# Reviewing a minibinder for CdiI

CdiI is an immunity protein that protects bacteria from a contact-dependent growth inhibition toxin. The site considered here is an exposed β-strand with neighbouring loops and a short helix.

Target sequence: MRIELESEAGVLRFLVKSTGAKNYFFDFDIVCDWNKKFSGCLPDRLFCSLNFDDIKRLVEYFYRHKLSVLADKVDGTLVFMPLENDFQIRFMAGEADSLEEGCFWIGFLFNFGGKDEDSSNVYFGFEASIDFSAVDDFCSSLRELIPDK

Starting design, 65 residues: RRRSVKLLFSTPDYDVTVEQDEDDPDLVDVFAYDKDGDLLFAAEMPLRDVNAGNVQEVVDYYLQQ

This is the structural model for those sequences.
């Protein structure tokens, strides 16, 4: 199974390290293949933990944003954060001709802070465009992790 | 115009963008904004020095006191 987010900044590969069916969590290594311009500026490997609700919400945020871009109704910046706050995604403006042909910008920021109140809010990442096809592939792969009932 | 890829650094007090300098490919421009979107400072640093720690140091230098 390949769970990849391709953007103009590079490719983020979510590798399942462990599954906690009892606790409904997936632990991932995010292996990052950065484009040459900013290679060395960001870490090549990070950790995140997503529960089933996080994955459902992430897919819903991407789908909702695609529709908003297509309708030319993006209003402000939508932000996704998983329960464990390992990263955040900021959804930004884009353009689209159809559900199959479009793109939008995101900020993908990793949490470099600790778990206490003040240090847990330090984020570092990238802002890049993502094609609708890459969004569809990423979301399709994520949905395969969740039992369809 | 088409936007290029940039780096983002964010804390509770400010947001920072790091962008390639238009005139010098070995430099980046560091722009810091408060949470209302107002510019706090602009600075340059070498692209080769860019990472989370060094960006933090540039911000701390300009916002100290």
């Amino acid at each position: 199974m390949r769970i990849e987010l391709e953007s103009e900044a590079g490719v983020l590969r979510f590798l399942v390290k462990s599954t906690g069916a009892k606790n409904y969590f997936f632990d991932f290594d995010i292996v990052c293949d950065w484009n040459k311009k900013f290679s060395g500026c960001l870490p090549d490997r990070l950790f995140c933990s997503l529960n089933f609700d996080d994955i459902k919400r992430l897919v819903e945020y991407f789908y909702r944003h695609k529709l908003s871009v297509l309708a030319d109704k993006v209003d402000g910046t939508l932000v996704f954060m998983p329960l464990e706050n390992d990263f955040q995604i900021r959804f930004m403006a884009g353009e689209a001709d159809s559900l199959e042909e479009g793109c939008f910008w995101i900020g993908f920021l990793f949490n470099f802070g600790g778990k206490d109140e003040d240090s847990s809010n330090v984020y570092f990442g990238f802002e890049a465009s993502i094609d609708f096809s890459a969004v569809d592939d990423f979301c399709s792969s994520l949905r395969e992790l969740i039992p369809d009932k | 115009r088409r936007r290029s890829v940039k780096l983002l650094f964010s804390t509770p007090d400010y947001d920072v963008t790091v962008e390639q300098d238009e005139d010098d490919p070995d430099l980046v421009d560091v722009f810091a904004y408060d949470k209302d979107g107002d510019l706090l400072f602009a600075a340059e640093m070498p692209l080769r020095d860019v990472n989370a720690g060094n960006v933090q140091e540039v911000v701390d230098y300009y916002l100290q006191q």

The binder's first strand pairs with target Tyr123 through Glu127, making backbone hydrogen bonds from binder Lys6, Leu8 and Ser10. On one side of this pairing lie target Phe38, Cys41, Leu42 and Phe124, and on the other are target Arg90, Leu109 and Glu127.

All structures and outcomes here are computed predictions, and no binding has been measured. Each candidate adds binder mutations to the working design, the best so far, and is compared with it.

## N51D/A52V

Binder Asn51, in a loop, only grazes target Cys41 and Phe124, while Ala52, in the adjoining helix, rests against target Phe112 and Phe124. With aspartate and valine in their places, predicted binding is improved, and both mutations enter the working design.

Asp51 remains peripheral. Val52 meets the same aromatic rings, and binder Val55 now reaches Phe124 too. Fuller hydrophobic packing is a plausible cause, although neither mutation is tested alone.

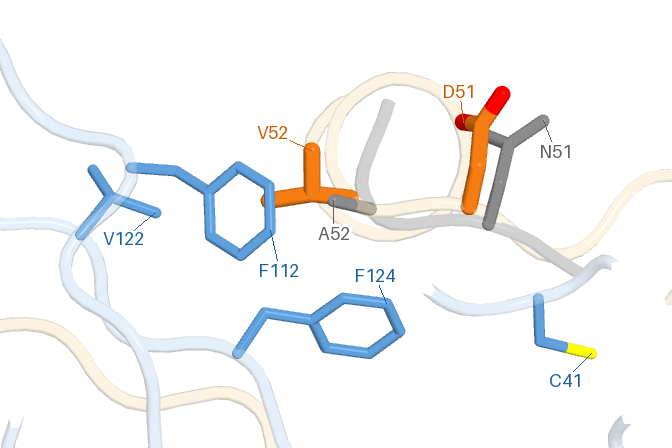
N51D/A52V near target Cys41, Phe112, Val122 and Phe124, with old side chains in gray, new ones in orange and target residues in blue. Dashes in these pictures mark polar contacts in a single prediction; the text counts only contacts that most of the models share.

## L47Y

Binder loop residue Leu47 lies against target Phe38. Tyrosine here leaves predicted binding greatly reduced.

Tyr47 touches target Cys41 instead, and the salt bridge between binder Lys6 and target Glu127 disappears. The larger, more rigid side chain may fit poorly and shift the binder. Leu47 stays.

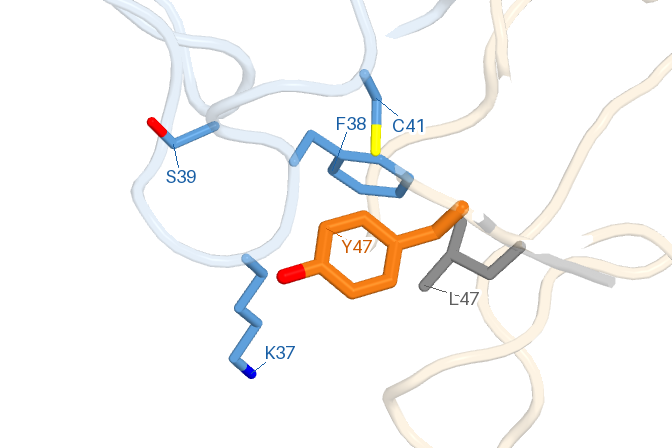
L47Y beside target Lys37, Phe38, Ser39 and Cys41.

## L7M/L8D

Both leucines belong to the binder's pairing strand. Leu7 nestles among target Phe38, Cys41, Leu42, Phe124 and Phe126; Leu8 contacts target Leu109, Phe126 and Glu127 and bonds to the backbone of Gly125. Predicted binding is sharply reduced by the double mutation.

The candidate cannot be placed reliably on the target, so its contacts are unknown. Aspartate would put a negative charge near hydrophobic residues and Glu127, a likely liability, but Met7 may also contribute. Both leucines are kept.

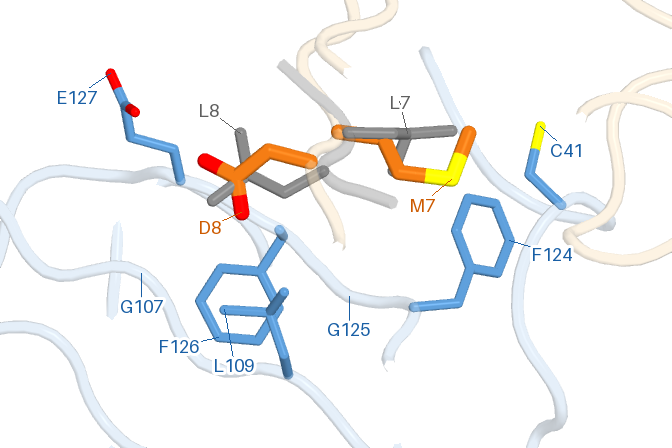
L7M/L8D laid onto the earlier design's pose, with target Cys41, Leu109 and Phe124 through Glu127.

## V52L

Binder Val52 sits against target Phe112 and Phe124. Lengthening it to leucine reduces predicted binding.

Leu52 keeps both partners, but binder Val55 loses Phe124, while binder Pro12 picks up target Ser119. The longer side chain may hold the helix away from the aromatic patch, so valine remains.

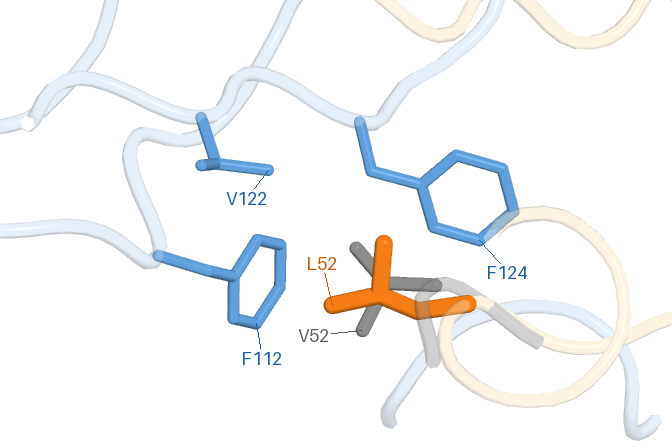
V52L next to target Phe112, Val122 and Phe124.

## D15R/Q20L

On the binder's second strand, Asp15 forms a salt bridge with target Arg90, and Gln20 leans on target Lys37. When they become arginine and leucine, predicted binding is reduced.

Arg15 has little contact with Arg90. Leu20 reaches both Lys37 and target Phe38, while binder Leu47 loses Phe38. Replacing an attractive charge pair with like charges could explain the result, but the mutations cannot be judged separately. Neither is adopted.

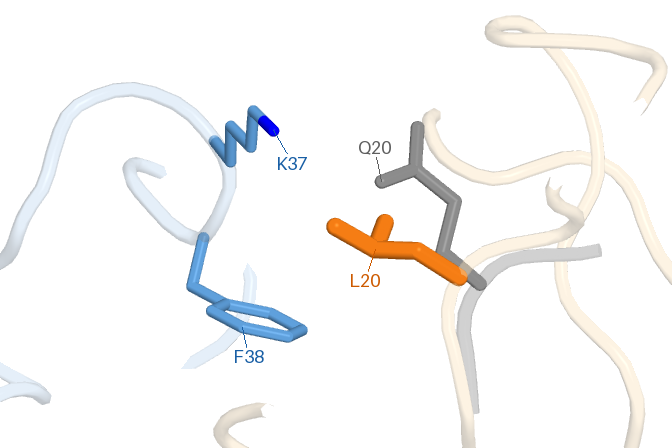
Q20L with target Lys37 and Phe38.

## V5D/L7T

Binder Val5, just before the first strand, touches target Glu8, Ala9 and Phe38, and Leu7 occupies the hydrophobic patch between target Phe38 and Phe124. This pair of polar replacements brings a large reduction in predicted binding.

No dependable arrangement of the complex emerges. Asp5 could repel Glu8, and Thr7 offers less nonpolar surface than leucine; either or both may be responsible. The working design stands.

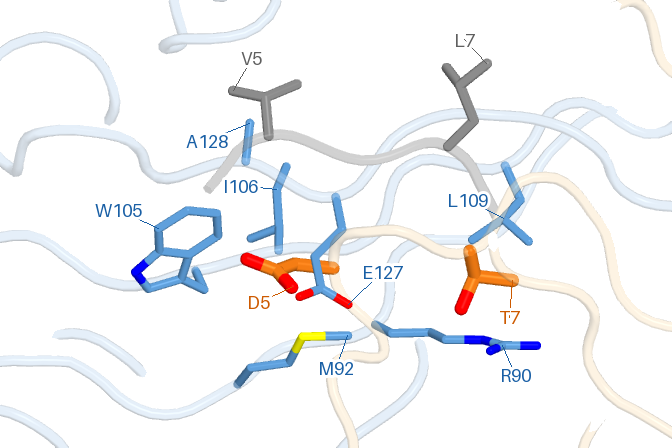
V5D/L7T overlaid on the earlier design's pose, with target Arg90, Met92, Trp105, Leu109, Glu127 and Ala128.

## T11N

Binder Thr11, at the end of the first strand, only brushes target Asn121 and Val122. Asparagine improves predicted binding and is carried forward.

Asn11 touches the same residues just as lightly. Binder Lys35 is no longer close to the like-charged target Arg90, but that also happens in L47Y and V52L, where predicted binding is reduced. The contacts therefore offer no clear explanation.

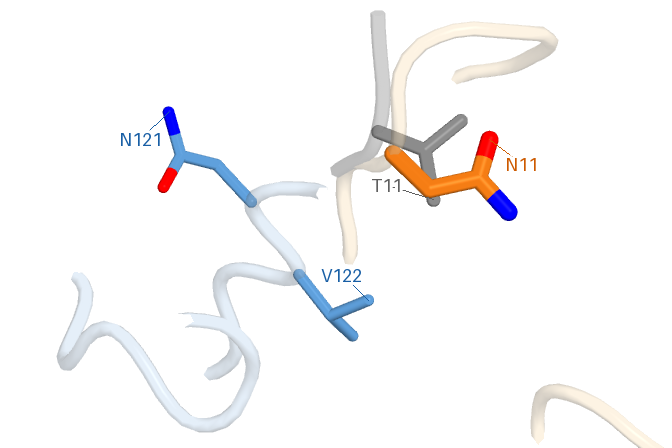
T11N alongside target Asn121 and Val122.

## V5T/L7A

Binder Val5 now contacts target Glu8, Ala9, Phe38 and Ala128, while Leu7 meets target Phe38, Cys41, Leu42 and Phe124. With threonine and alanine substituted, predicted binding is greatly reduced.

The binder's position again becomes uncertain. Threonine roughly preserves valine's shape, whereas alanine removes most of leucine's side chain, suggesting that an emptied hydrophobic patch matters. Leu7 is never changed alone, however, so this remains an inference. Both original residues stay.

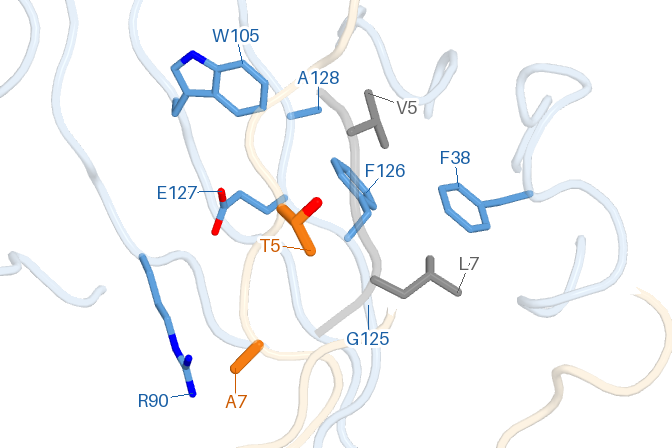
L7A/V5T superposed on the earlier design's pose, with target Phe38, Trp105 and Gly125 through Ala128.

## L8M

Binder Leu8 covers target Leu109, Phe126 and Glu127 and makes its backbone bond to Gly125. Predicted binding is reduced with methionine in this position.

Met8 retains those interactions and extends to target Met92. However, binder Lys6 loses its salt bridge to Glu127, and binder Lys35 returns to the vicinity of target Arg90. Leucine's compact, branched shape may suit this surface better despite its shorter reach, and it is retained.

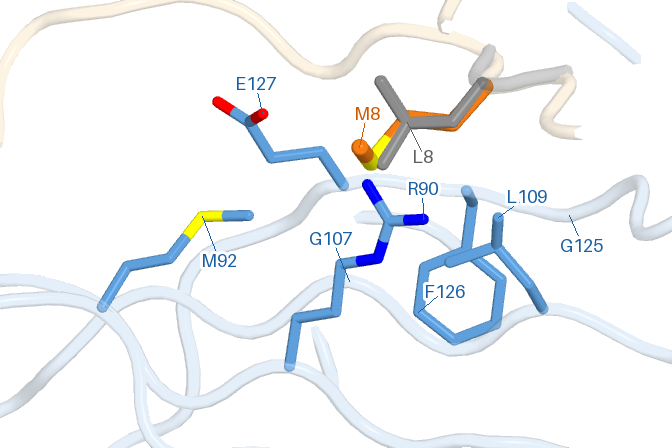
L8M among target Arg90, Met92, Leu109 and Gly125 through Glu127.

## K6Y

Binder Lys6 engages target Glu127 through backbone hydrogen bonding, side-chain packing and a salt bridge. Exchanging it for tyrosine sharply reduces predicted binding.

The prediction gives no trustworthy placement for this candidate. Tyrosine removes the complementary charge and substitutes a bulky ring for a slender, flexible chain, either of which could unsettle the strand pairing. Lys6 stays.

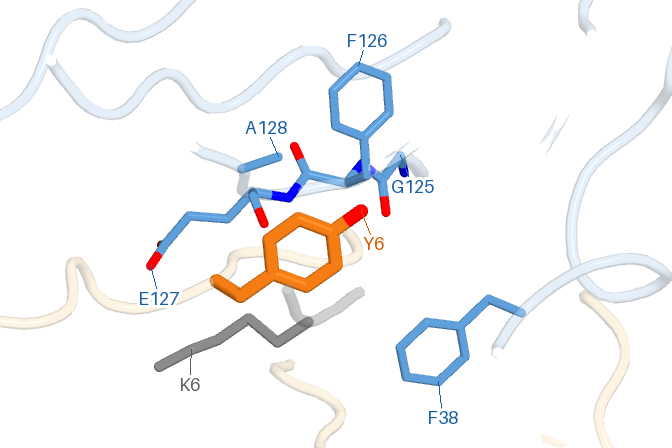
K6Y laid onto the earlier design's pose, near target Phe38 and Gly125 through Ala128.

## Q20W

Binder Gln20 contacts target Lys37 from the second strand. With tryptophan here, predicted binding is improved, and the mutation joins the working design.

Trp20 lies against both Lys37 and target Phe38 and hydrogen-bonds to the Lys37 backbone. This seems to outweigh the loss of contact between binder Leu47 and Phe38, and between binder Val5 and target Ala9. The indole offers a broad surface and a hydrogen-bond donor, which probably suit this helix; the earlier Leu20 reaches the same residues without that bond.

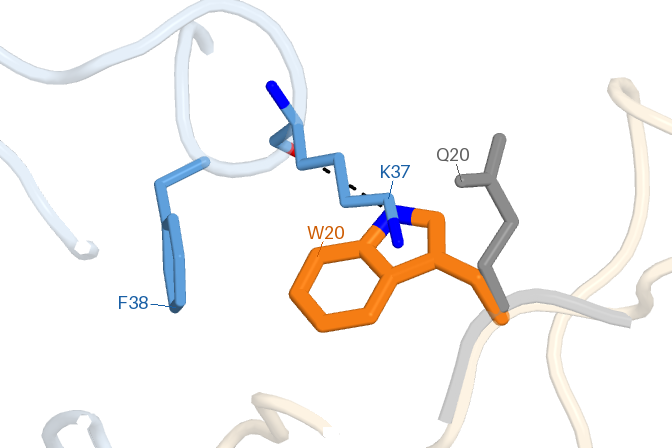
Q20W against target Lys37 and Phe38.

## D51Y

Binder Asp51 makes only glancing contact with target Cys41 and Phe124. Predicted binding is reduced when it becomes tyrosine.

The ring adds no more than a light touch on target Gly40. Meanwhile, binder Trp20 loses its hydrogen bond, Val50 leaves Cys41, and Val55 leaves Phe124. A small polar residue may better support the loop leading into the helix, so Asp51 is kept.

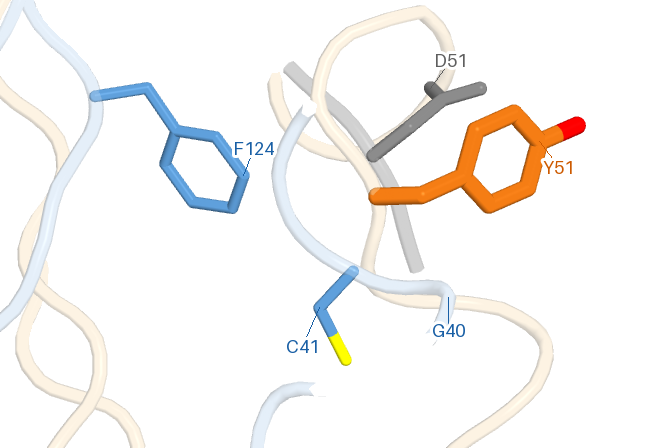
D51Y near target Gly40, Cys41 and Phe124.

## K6R

In the working design, binder Lys6 still lies along target Glu127 and bonds to its backbone, though without a salt bridge. Arginine preserves the positive charge, and predicted binding is greatly reduced.

Arg6 keeps those contacts and forms a salt bridge, but binder Trp20 loses its hydrogen bond, and Val50 and Val55 lose their target contacts. Together with K6Y, this suggests that lysine's shape matters and that charge alone is insufficient. Lysine remains.

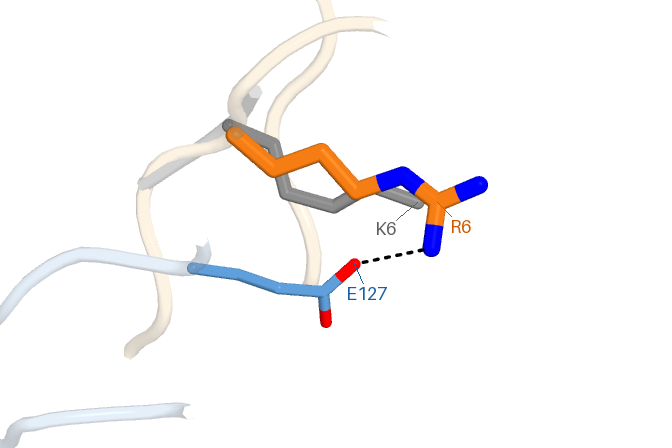
K6R beside target Glu127.

## S10E

Binder Ser10 pairs with the backbone of target Tyr123. Glutamate at this strand position produces a large reduction in predicted binding.

Glu10 keeps the backbone bond, forms a salt bridge with target Arg90 and contacts target Leu109. Yet binder Leu7 and Val55 both lose target Phe124. Accommodating the longer side chain may pull the binder off its hydrophobic footing, and Ser10 is retained.

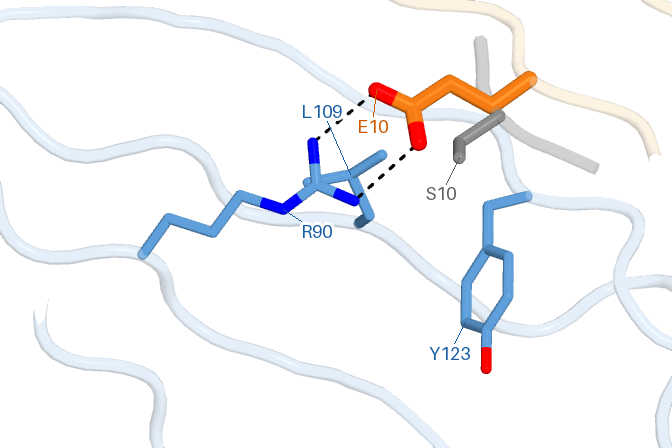
S10E with target Arg90, Leu109 and Tyr123.

## P12S

Binder Pro12, in the loop after the first strand, rests on target Ser120. Serine leaves predicted binding essentially unchanged.

Ser12 contacts target Ser119 instead, and binder Asp15 regains the salt bridge to target Arg90 that had lapsed in the working design. The proline ring appears dispensable, but with no clear gain the mutation is not carried forward.

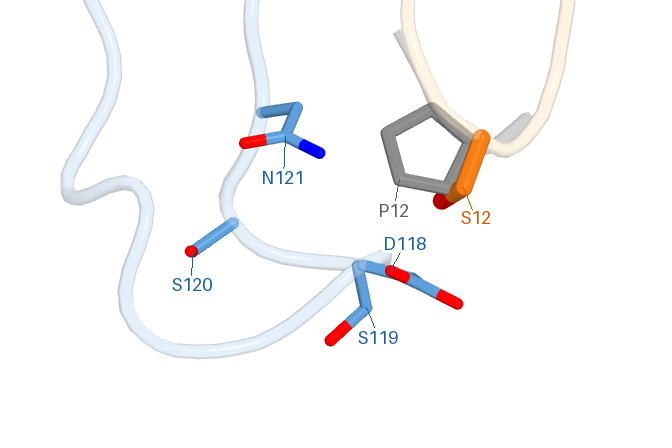
P12S by the target loop from Asp118 to Asn121.

## P12T

The same binder proline, against target Ser120, now becomes threonine. Predicted binding is sharply reduced.

Thr12 only skims target Asn121, binder Trp20 loses its hydrogen bond, and binder Val50 loses target Cys41. Since serine is tolerated, threonine's branching next to the backbone may be awkward for this loop. Pro12 stays.

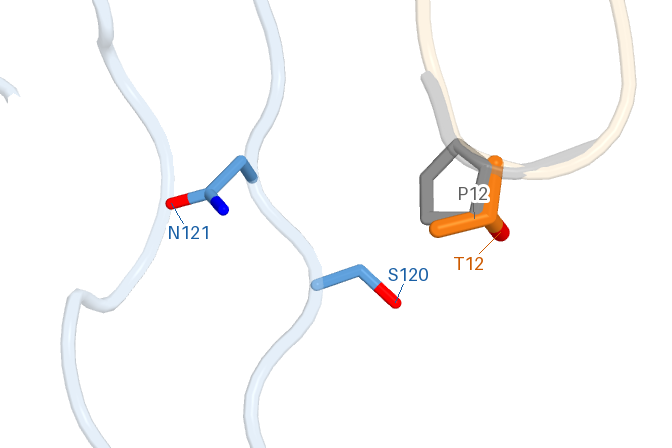
P12T near target Ser120 and Asn121.

## The final design

The best design overall carries T11N/Q20W/N51D/A52V. Its predicted binding is greatly improved over the start, and its interface is modelled with confidence.

Final sequence: RRRSVKLLFSNPDYDVTVEWDEDDPDLVDVFAYDKDGDLLFAAEMPLRDVDVGNVQEVVDYYLQQ

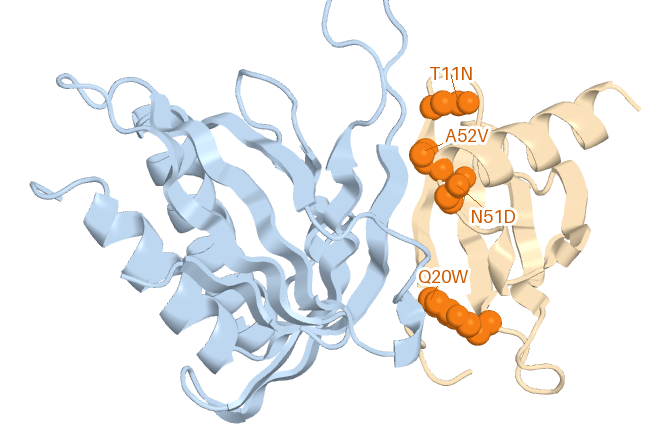
The whole final complex, with the target in pale blue, the binder in pale orange and side chains that differ from the start as orange spheres.

## What CdiI wants from a binder

The predictions favor a strand paired with target Tyr123, Gly125 and Glu127, carrying lysine at binder position 6, leucine at 8 and a small serine at 10. Hydrophobic side chains accompany it: binder Val5 and Leu7 meet target Phe38, Leu7 also covers Cys41, Leu42 and Phe124, and binder Phe9 meets Val122 and Phe124. Binder Arg3, never varied, adds a salt bridge to Glu127.

Around that strand, the predictions favor tryptophan at binder position 20 against target Lys37 and Phe38, and a compact valine at 52 against target Phe112 and Phe124. The periphery suits asparagine at 11, proline or serine at 12, leucine at 47 and aspartate at 51.

They argue against making binder positions 5 and 7 smaller or more polar together, against tyrosine at 47 or 51, and against threonine at 12. Longer or bulkier side chains at 6, 8, 10 and 52 also reduce predicted binding. A new salt bridge is a poor bargain on this target when it comes with lost packing around Cys41 or Phe124.